Swaps in a minibinder against an Mrr domain protein

The target is a restriction endonuclease type IV Mrr domain-containing protein from Candidatus Woesearchaeota.

Target sequence: MGHHTPRRACSKKPCATVGSARKATSTMGQRFERYCAQLYRDAGYRGVRHNVLYTIDKMKVQIDLVYRVRLHERFAECKYRTSDEVGLDEVAKFASQLSLLSVPGKRAEMLTNSTYTLRAAAYAQQQGILLYDLEDLTRMEASRASLLTRLTNRVPDVQRLIRRA

Starting binder, 74 residues: MRKATSRELFRLLNRFKEKALEEDEPLSFEEFEEEAREYRKEYEKEGGIDFSSKEASVELLIKFAYEEYVEERE

The predicted pose of the binder on its target:
Amino acid sequence: MGHHTPRRACSKKPCATVGSARKATSTMGQRFERYCAQLYRDAGYRGVRHNVLYTIDKMKVQIDLVYRVRLHERFAECKYRTSDEVGLDEVAKFASQLSLLSVPGKRAEMLTNSTYTLRAAAYAQQQGILLYDLEDLTRMEASRASLLTRLTNRVPDVQRLIRRA
Amino acid sequence: MRKATSRELFRLLNRFKEKALEEDEPLSFEEFEEEAREYRKEYEKEGGIDFSSKEASVELLIKFAYEEYVEERE
């Protein structure tokens, strides 16, 4: 029989010391959000914030990423998928959140590790929302690596660091 | 031979991950990647499909699929 540590329910609560883990494992969705945030920071965007909460009257709206471009903010939603595409309902939900914040679709984008259905893409285009799919993430990865190489003064050292990234 | 779409690639690697989860023996990342690439090669031959233009996407998706694999084995 496997041996499980009951320390997942630490009674002292000043620390989560389960197997020296200080907190619960994040979901794939949360990991994807952090991956996207770091991808944007590496691309040179400033003021990248994750899980930004807005309160409008009695409503709460949480945006996955908010970041600054020149004189305005942009808003991004990250959709991690295990087996399916991002559908119309997800884009419509994001558009509704943007509407509550008085943010035009042209200030917003979505990112996914998957693809978007044709209806989702058509609706996003109508709303002015940019859509980034798997191929776009791949291009951002390549662009990130190239940018990091150009920003360095000591190529040999940076080449080792970029090799790791 | 026709070029694969990103949708086909995404579904292919998800199917491989599901098959890998059916096995009792855990795979290391290196083993997972090797078997995922073999699975893709078999699919290419059987379907007359070319994924060569998607190689960077294959790498990224394998990394994500492996993280799912590890998490779902728990």

Every structure and outcome here is a computed prediction, not a laboratory measurement.

Mutant 1. Does F10M/E71A, in binder helices 1 and 3, reduce predicted binding? Result: No, it increases it greatly, and this mutant becomes the incumbent. M10 keeps F10's packing against target R81, S83 and S114 but leaves T82 and D84. Position 71 only grazes the target before and after, while binder E68 gains a hydrogen bond to target T82. Flexible methionine may fit better, but neither swap can be credited alone.

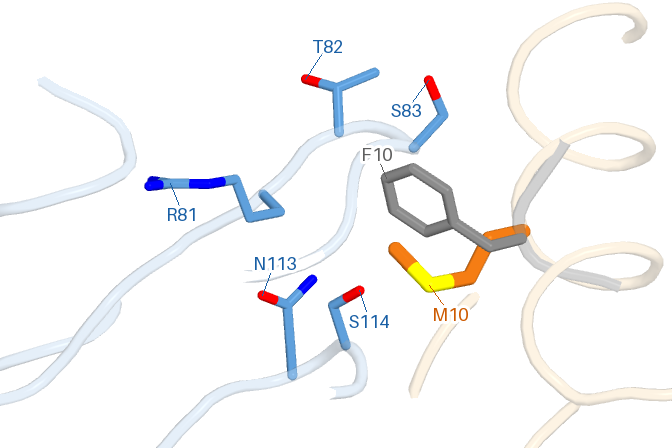
F10M beside target R81, T82, S83 and S114, with the old side chain gray, the new one orange and target residues blue. These views use one predicted model apiece and draw its polar contacts as dashes; the text counts only contacts that most of the models share.

Mutant 2. Describe how R7P/F64K, in helices 1 and 3, is predicted to bind compared with the incumbent. Result: Far more weakly. No reliable bound arrangement emerges. R7 formed a salt bridge with target E85, and F64 nestled against target F32, Y35 and Y80. Proline can disrupt a helix and lysine brings charge to an aromatic patch, so either could be responsible.

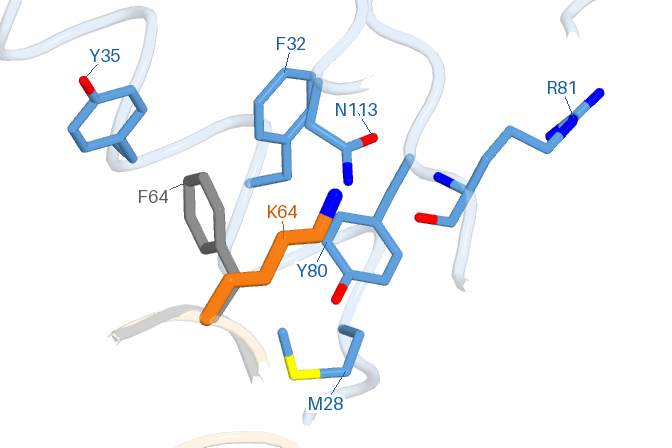
F64K overlaid on the earlier pose, near target F32, Y35 and Y80.

Mutant 3. Does E35K, in helix 2, give the target a stronger predicted partner than the incumbent? Result: Yes, a stronger one, and the swap is kept. Neither side chain touches the target steadily. Binder A56 gains packing on target T138 as binder S57 loses its hydrogen bond there, a trade that does not explain the improvement.

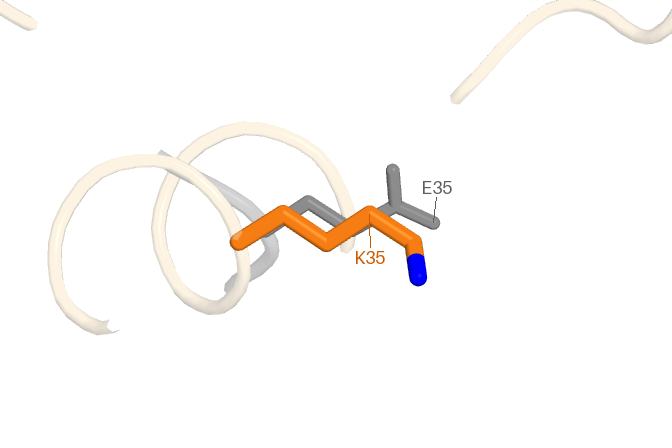
E35K, with no target residue close enough to draw.

Mutant 4. Imagine the incumbent with A71L in helix 3. How would its predicted affinity compare? Result: It is higher, and L71 carries forward. Alanine merely brushed target R31, whereas leucine rests against target A24, T27, M28 and R31. The larger nonpolar side chain probably covers surface that alanine cannot reach.

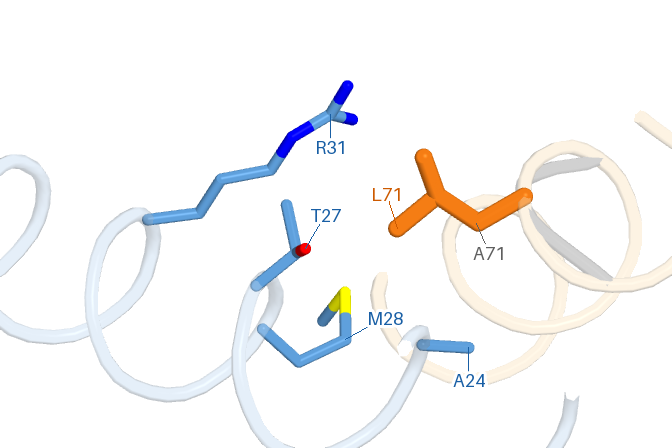
A71L beside target A24, T27, M28 and R31.

Mutant 5. Compare E68W, in helix 3, with the incumbent: which is predicted to bind more tightly? Result: The incumbent. E68 packed against target M28, Y80 and T82 and hydrogen-bonded to the last two. Tryptophan retains only M28, and the binder shifts. New contacts elsewhere, including binder F29 with target Q159, apparently cannot make up for losing a well-placed hydrogen bond acceptor.

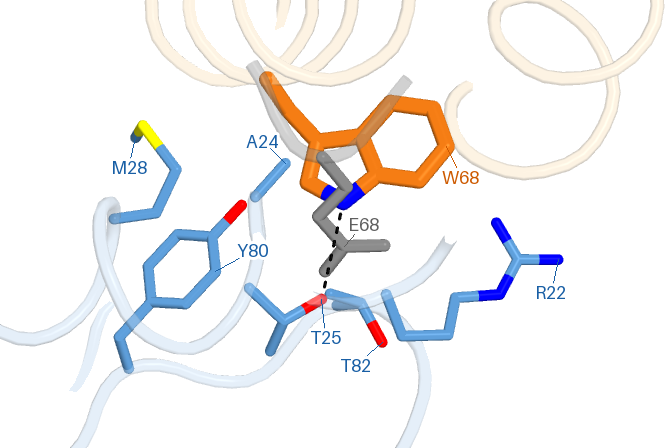
E68W near target M28, Y80 and T82.

Mutant 6. Does R11P/E67K, in helices 1 and 3, reduce predicted binding? Result: Yes, it does. K67 still lies against target M28, but E67's salt bridge with target R31 gives way to neighboring positive charges. P11 loses R11's faint touch on target S83 and may strain its helix. Repulsion is a plausible cause, though the swaps are not separated.

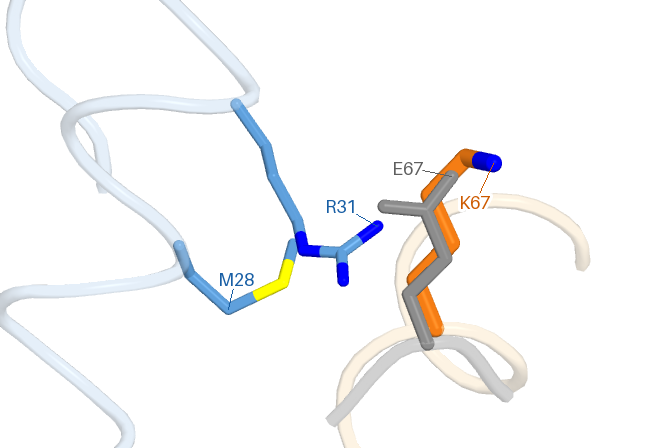
E67K beside target M28 and R31.

Mutant 7. Describe how D24G, in a binder loop, is predicted to bind compared with the incumbent. Result: About as well, so the incumbent stays. Neither residue makes a lasting target contact, which may be why removing the side chain matters little.

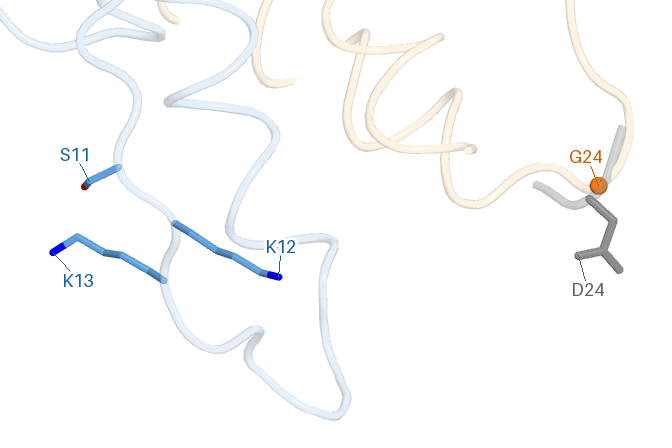
D24G with target S11, K12 and K13.

Mutant 8. Does L71Y, in helix 3, give the target a stronger predicted partner? Result: No, a weaker one. Tyrosine keeps target T27 and R31 but gives up leucine's contacts with A24 and M28. Its broad, rigid ring seems to fit this surface less well, so extra bulk alone is no advantage.

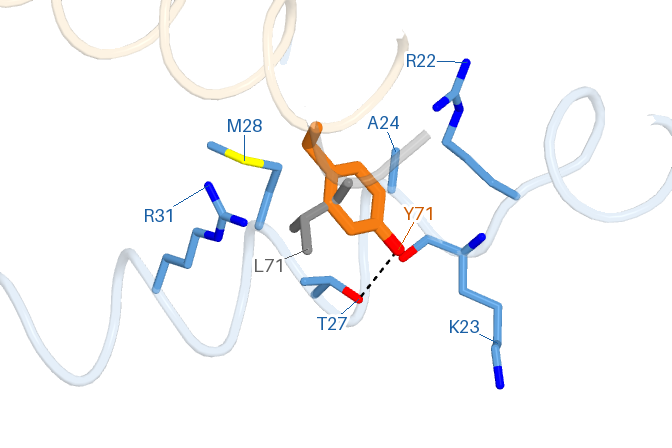
L71Y near target A24, T27, M28 and R31.

Mutant 9. Imagine the incumbent with L71D instead. How would its predicted affinity compare? Result: It is roughly unchanged, and L71 stays. Aspartate abandons leucine's packing but forms a salt bridge with target R31. That charge pairing may compensate, suggesting that this position can work through either close nonpolar fit or a suitably placed acid.

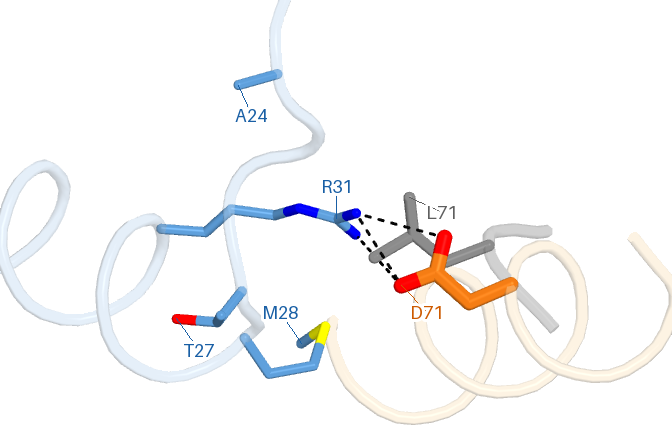
L71D near target A24, T27, M28 and R31.

Mutant 10. Compare E72D, in helix 3, with the incumbent: which is predicted to bind more tightly? Result: Neither; they look equivalent, and E72 remains. The swap shortens an acidic side chain that has no stable target partner before or after. Binder L60 picks up target T138 without evident benefit.

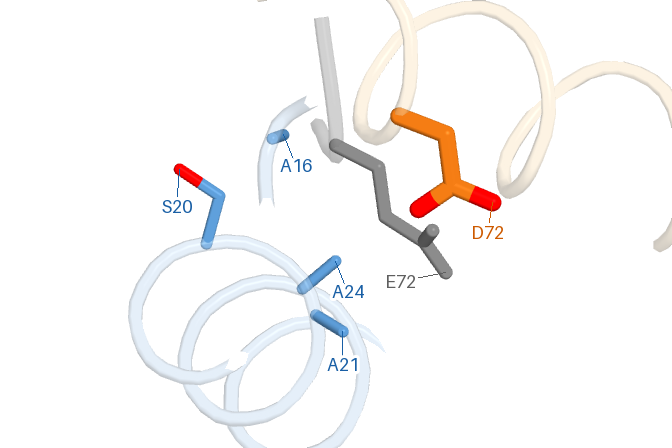
E72D with target A16, S20, A21 and A24.

Mutant 11. Does L61Y, in helix 3, reduce predicted binding? Result: Yes, sharply. Both side chains touch target L134. With tyrosine, however, binder S57 leaves target L134, binder A56 leaves target T138, and binder E68 loses its hydrogen bond to target T82. Other contacts appear, including binder L60 with target L134. The larger ring may disturb how the helix sits, though these changes only partly explain so large a drop.

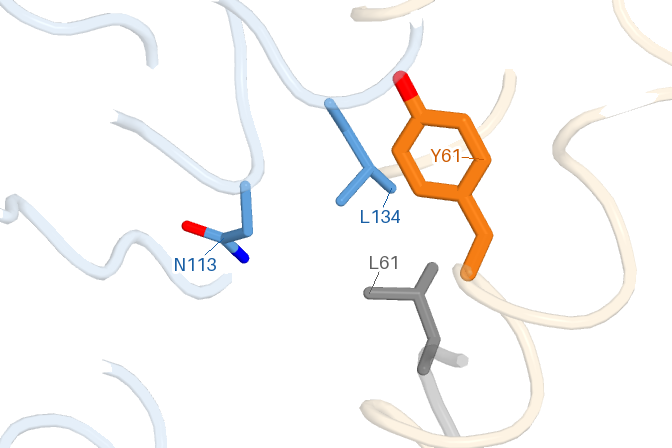
L61Y beside target N113 and L134.

Mutant 12. Describe how V58F/I62V, both in helix 3, is predicted to bind compared with the incumbent. Result: More tightly, and both swaps are kept. Neither position contacts the target steadily, before or after. Elsewhere, binder F29 and K63 gain packing on target Q159 and V158 respectively, and binder S57 hydrogen-bonds to target T138. Binder A56 lets go of target T138, and binder F64 of target N113. The pair may act indirectly by adjusting the binder's internal packing, but their separate contributions are unknown.

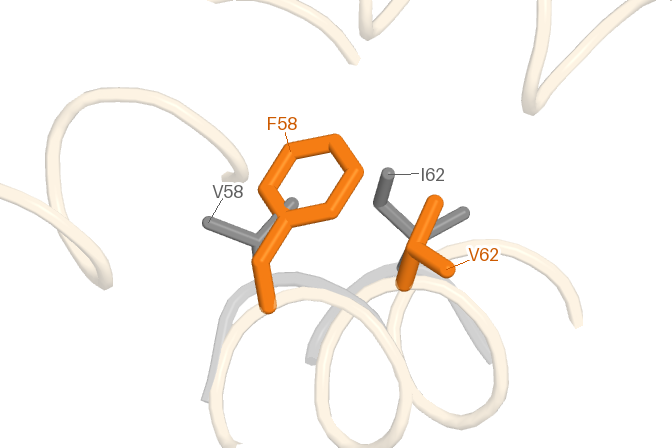
V58F/I62V, with no target residue close enough to draw.

Mutant 13. Does A56G/E74V, in helix 3 and the binder's tail, give the target a stronger predicted partner? Result: No, an equivalent one, so neither swap is kept. In both designs, position 56 only skims target T138 and position 74 only skims target S20. Such marginal contacts probably contribute little.

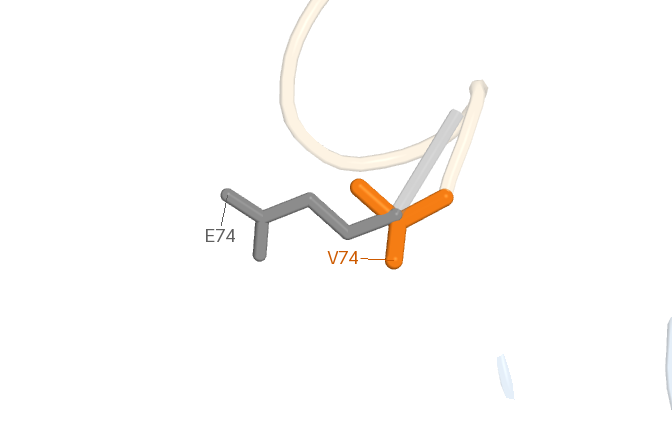
E74V, with no target residue close enough to draw.

Mutant 14. Imagine the incumbent with R7E/F64L, in helices 1 and 3. How would its predicted affinity compare? Result: It is lower. E7 replaces the salt bridge to target E85 with a like-charge encounter. F64 reached target M28, F32, Y35, Y80 and I162, while the smaller leucine touches only Y80 and N113. The contacts gained in mutant 12 also disappear. Repulsion and an underfilled patch could both contribute.

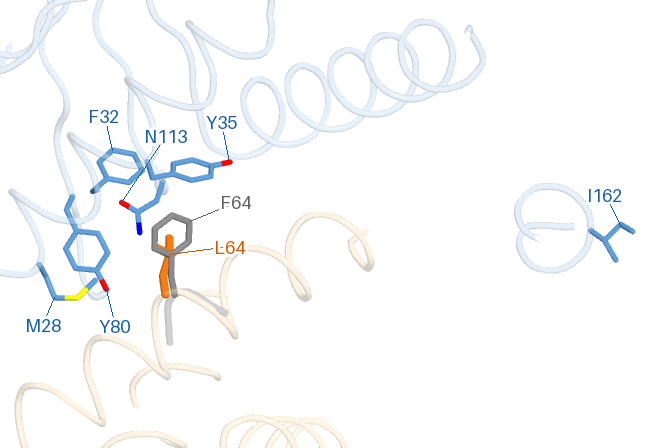
F64L among target M28, F32, Y35, Y80, N113 and I162.

Mutant 15. Compare N14Q/F29Q, in helices 1 and 2, with the incumbent: which is predicted to bind more tightly? Result: Neither, so the incumbent holds. Q14 stays against target T82 and turns N14's packing on target S83 into a hydrogen bond. Q29 keeps F29's contact with target Q159 and adds hydrogen bonds to Q159 and R163. Binder R7 trades its salt bridge for a hydrogen bond to the backbone of target S83. The added bonds may largely replace ones made with water.

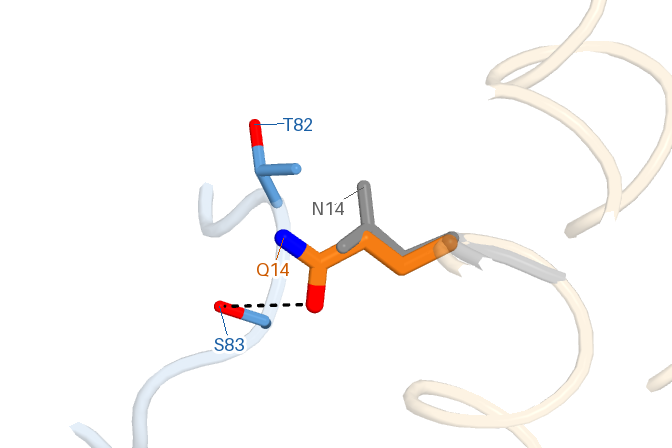
N14Q beside target T82 and S83.

Mutant 16. Does Y66F, in helix 3, reduce predicted binding? Result: No, it holds about level, and Y66 stays. Removing the hydroxyl ends a glancing contact with target Q159, which appears dispensable.

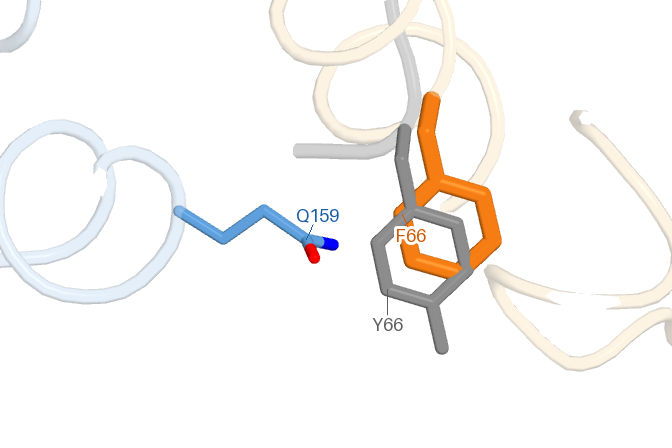
Y66F near target Q159.

Mutant 17. Describe how F29T, in helix 2, is predicted to bind compared with the incumbent. Result: Much the same, so F29 remains. Threonine still rests on target Q159, which gains hydrogen bonds from binder E67 and the backbone of binder K63. This polar site does not seem to need an aromatic partner.

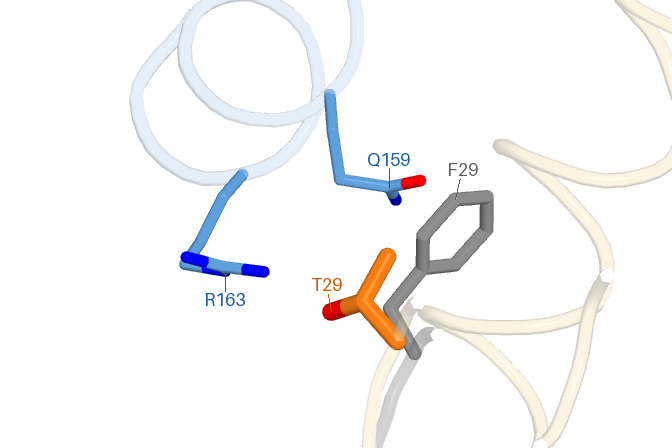
F29T near target Q159 and R163.

Mutant 18. Does F64K alone, in helix 3, give the target a stronger predicted partner? Result: No, a far weaker one. Phenylalanine's packing against target M28, F32, Y35, Y80 and I162 gives way to no dependable bound arrangement. Placing a charge in this hydrophobic patch is probably costly, and this swap could by itself account for mutant 2.

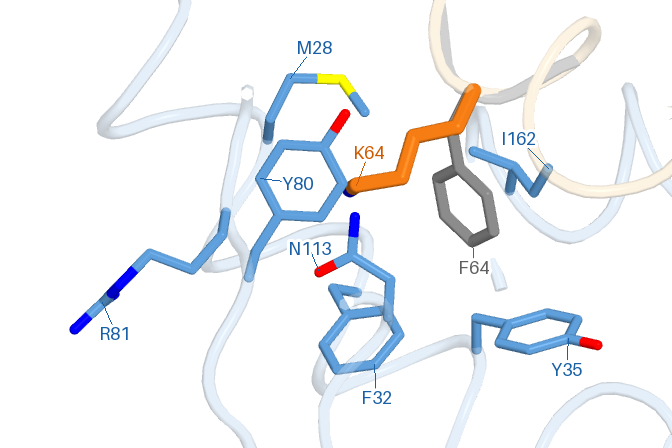
F64K overlaid on the earlier pose, among target M28, F32, Y35, Y80 and I162.

The best design overall is mutant 12, which differs from the start by F10M/E35K/V58F/I62V/E71L. It has a confidently modelled interface and is predicted to bind far better than the starting binder.

Final sequence: MRKATSRELMRLLNRFKEKALEEDEPLSFEEFEEKAREYRKEYEKEGGIDFSSKEASFELLVKFAYEEYVLERE

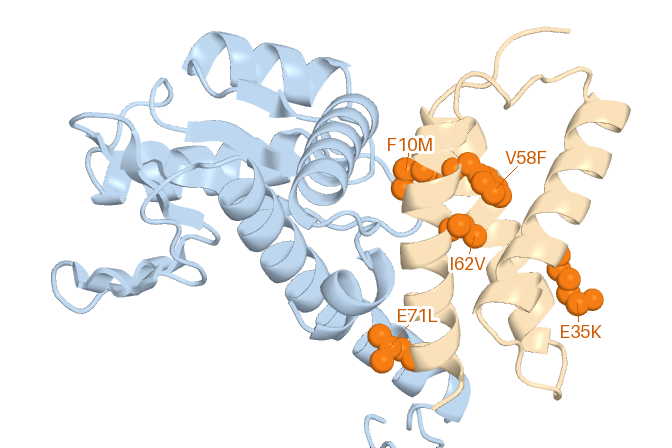
The final complex, with the target pale blue, the binder pale orange and the changed side chains as orange spheres.

The predictions favor an interface carried mainly by binder helix 3. They prefer phenylalanine at 64 for the patch around target F32, Y35 and Y80, leucine at 61 against target L134, and glutamate at 68 to hydrogen-bond with target Y80 and T82. At 71, leucine packing against target M28 and aspartate pairing with target R31 do about equally well.

Less certainly, because they changed only alongside other swaps, the predictions favor binder E67 facing target R31 and R163, binder R7 facing target E85, and binder M10 against target R81, S83 and S114. Binder K35 and the F58/V62 pair help without steady target contact, while position 29 tolerates a small polar residue.

The clearest things to avoid are lysine at 64 and bulky aromatics at 61, 68 and 71. Charge reversals at 7 or 67 and prolines in helix 1 are also suspect, though none was tested alone.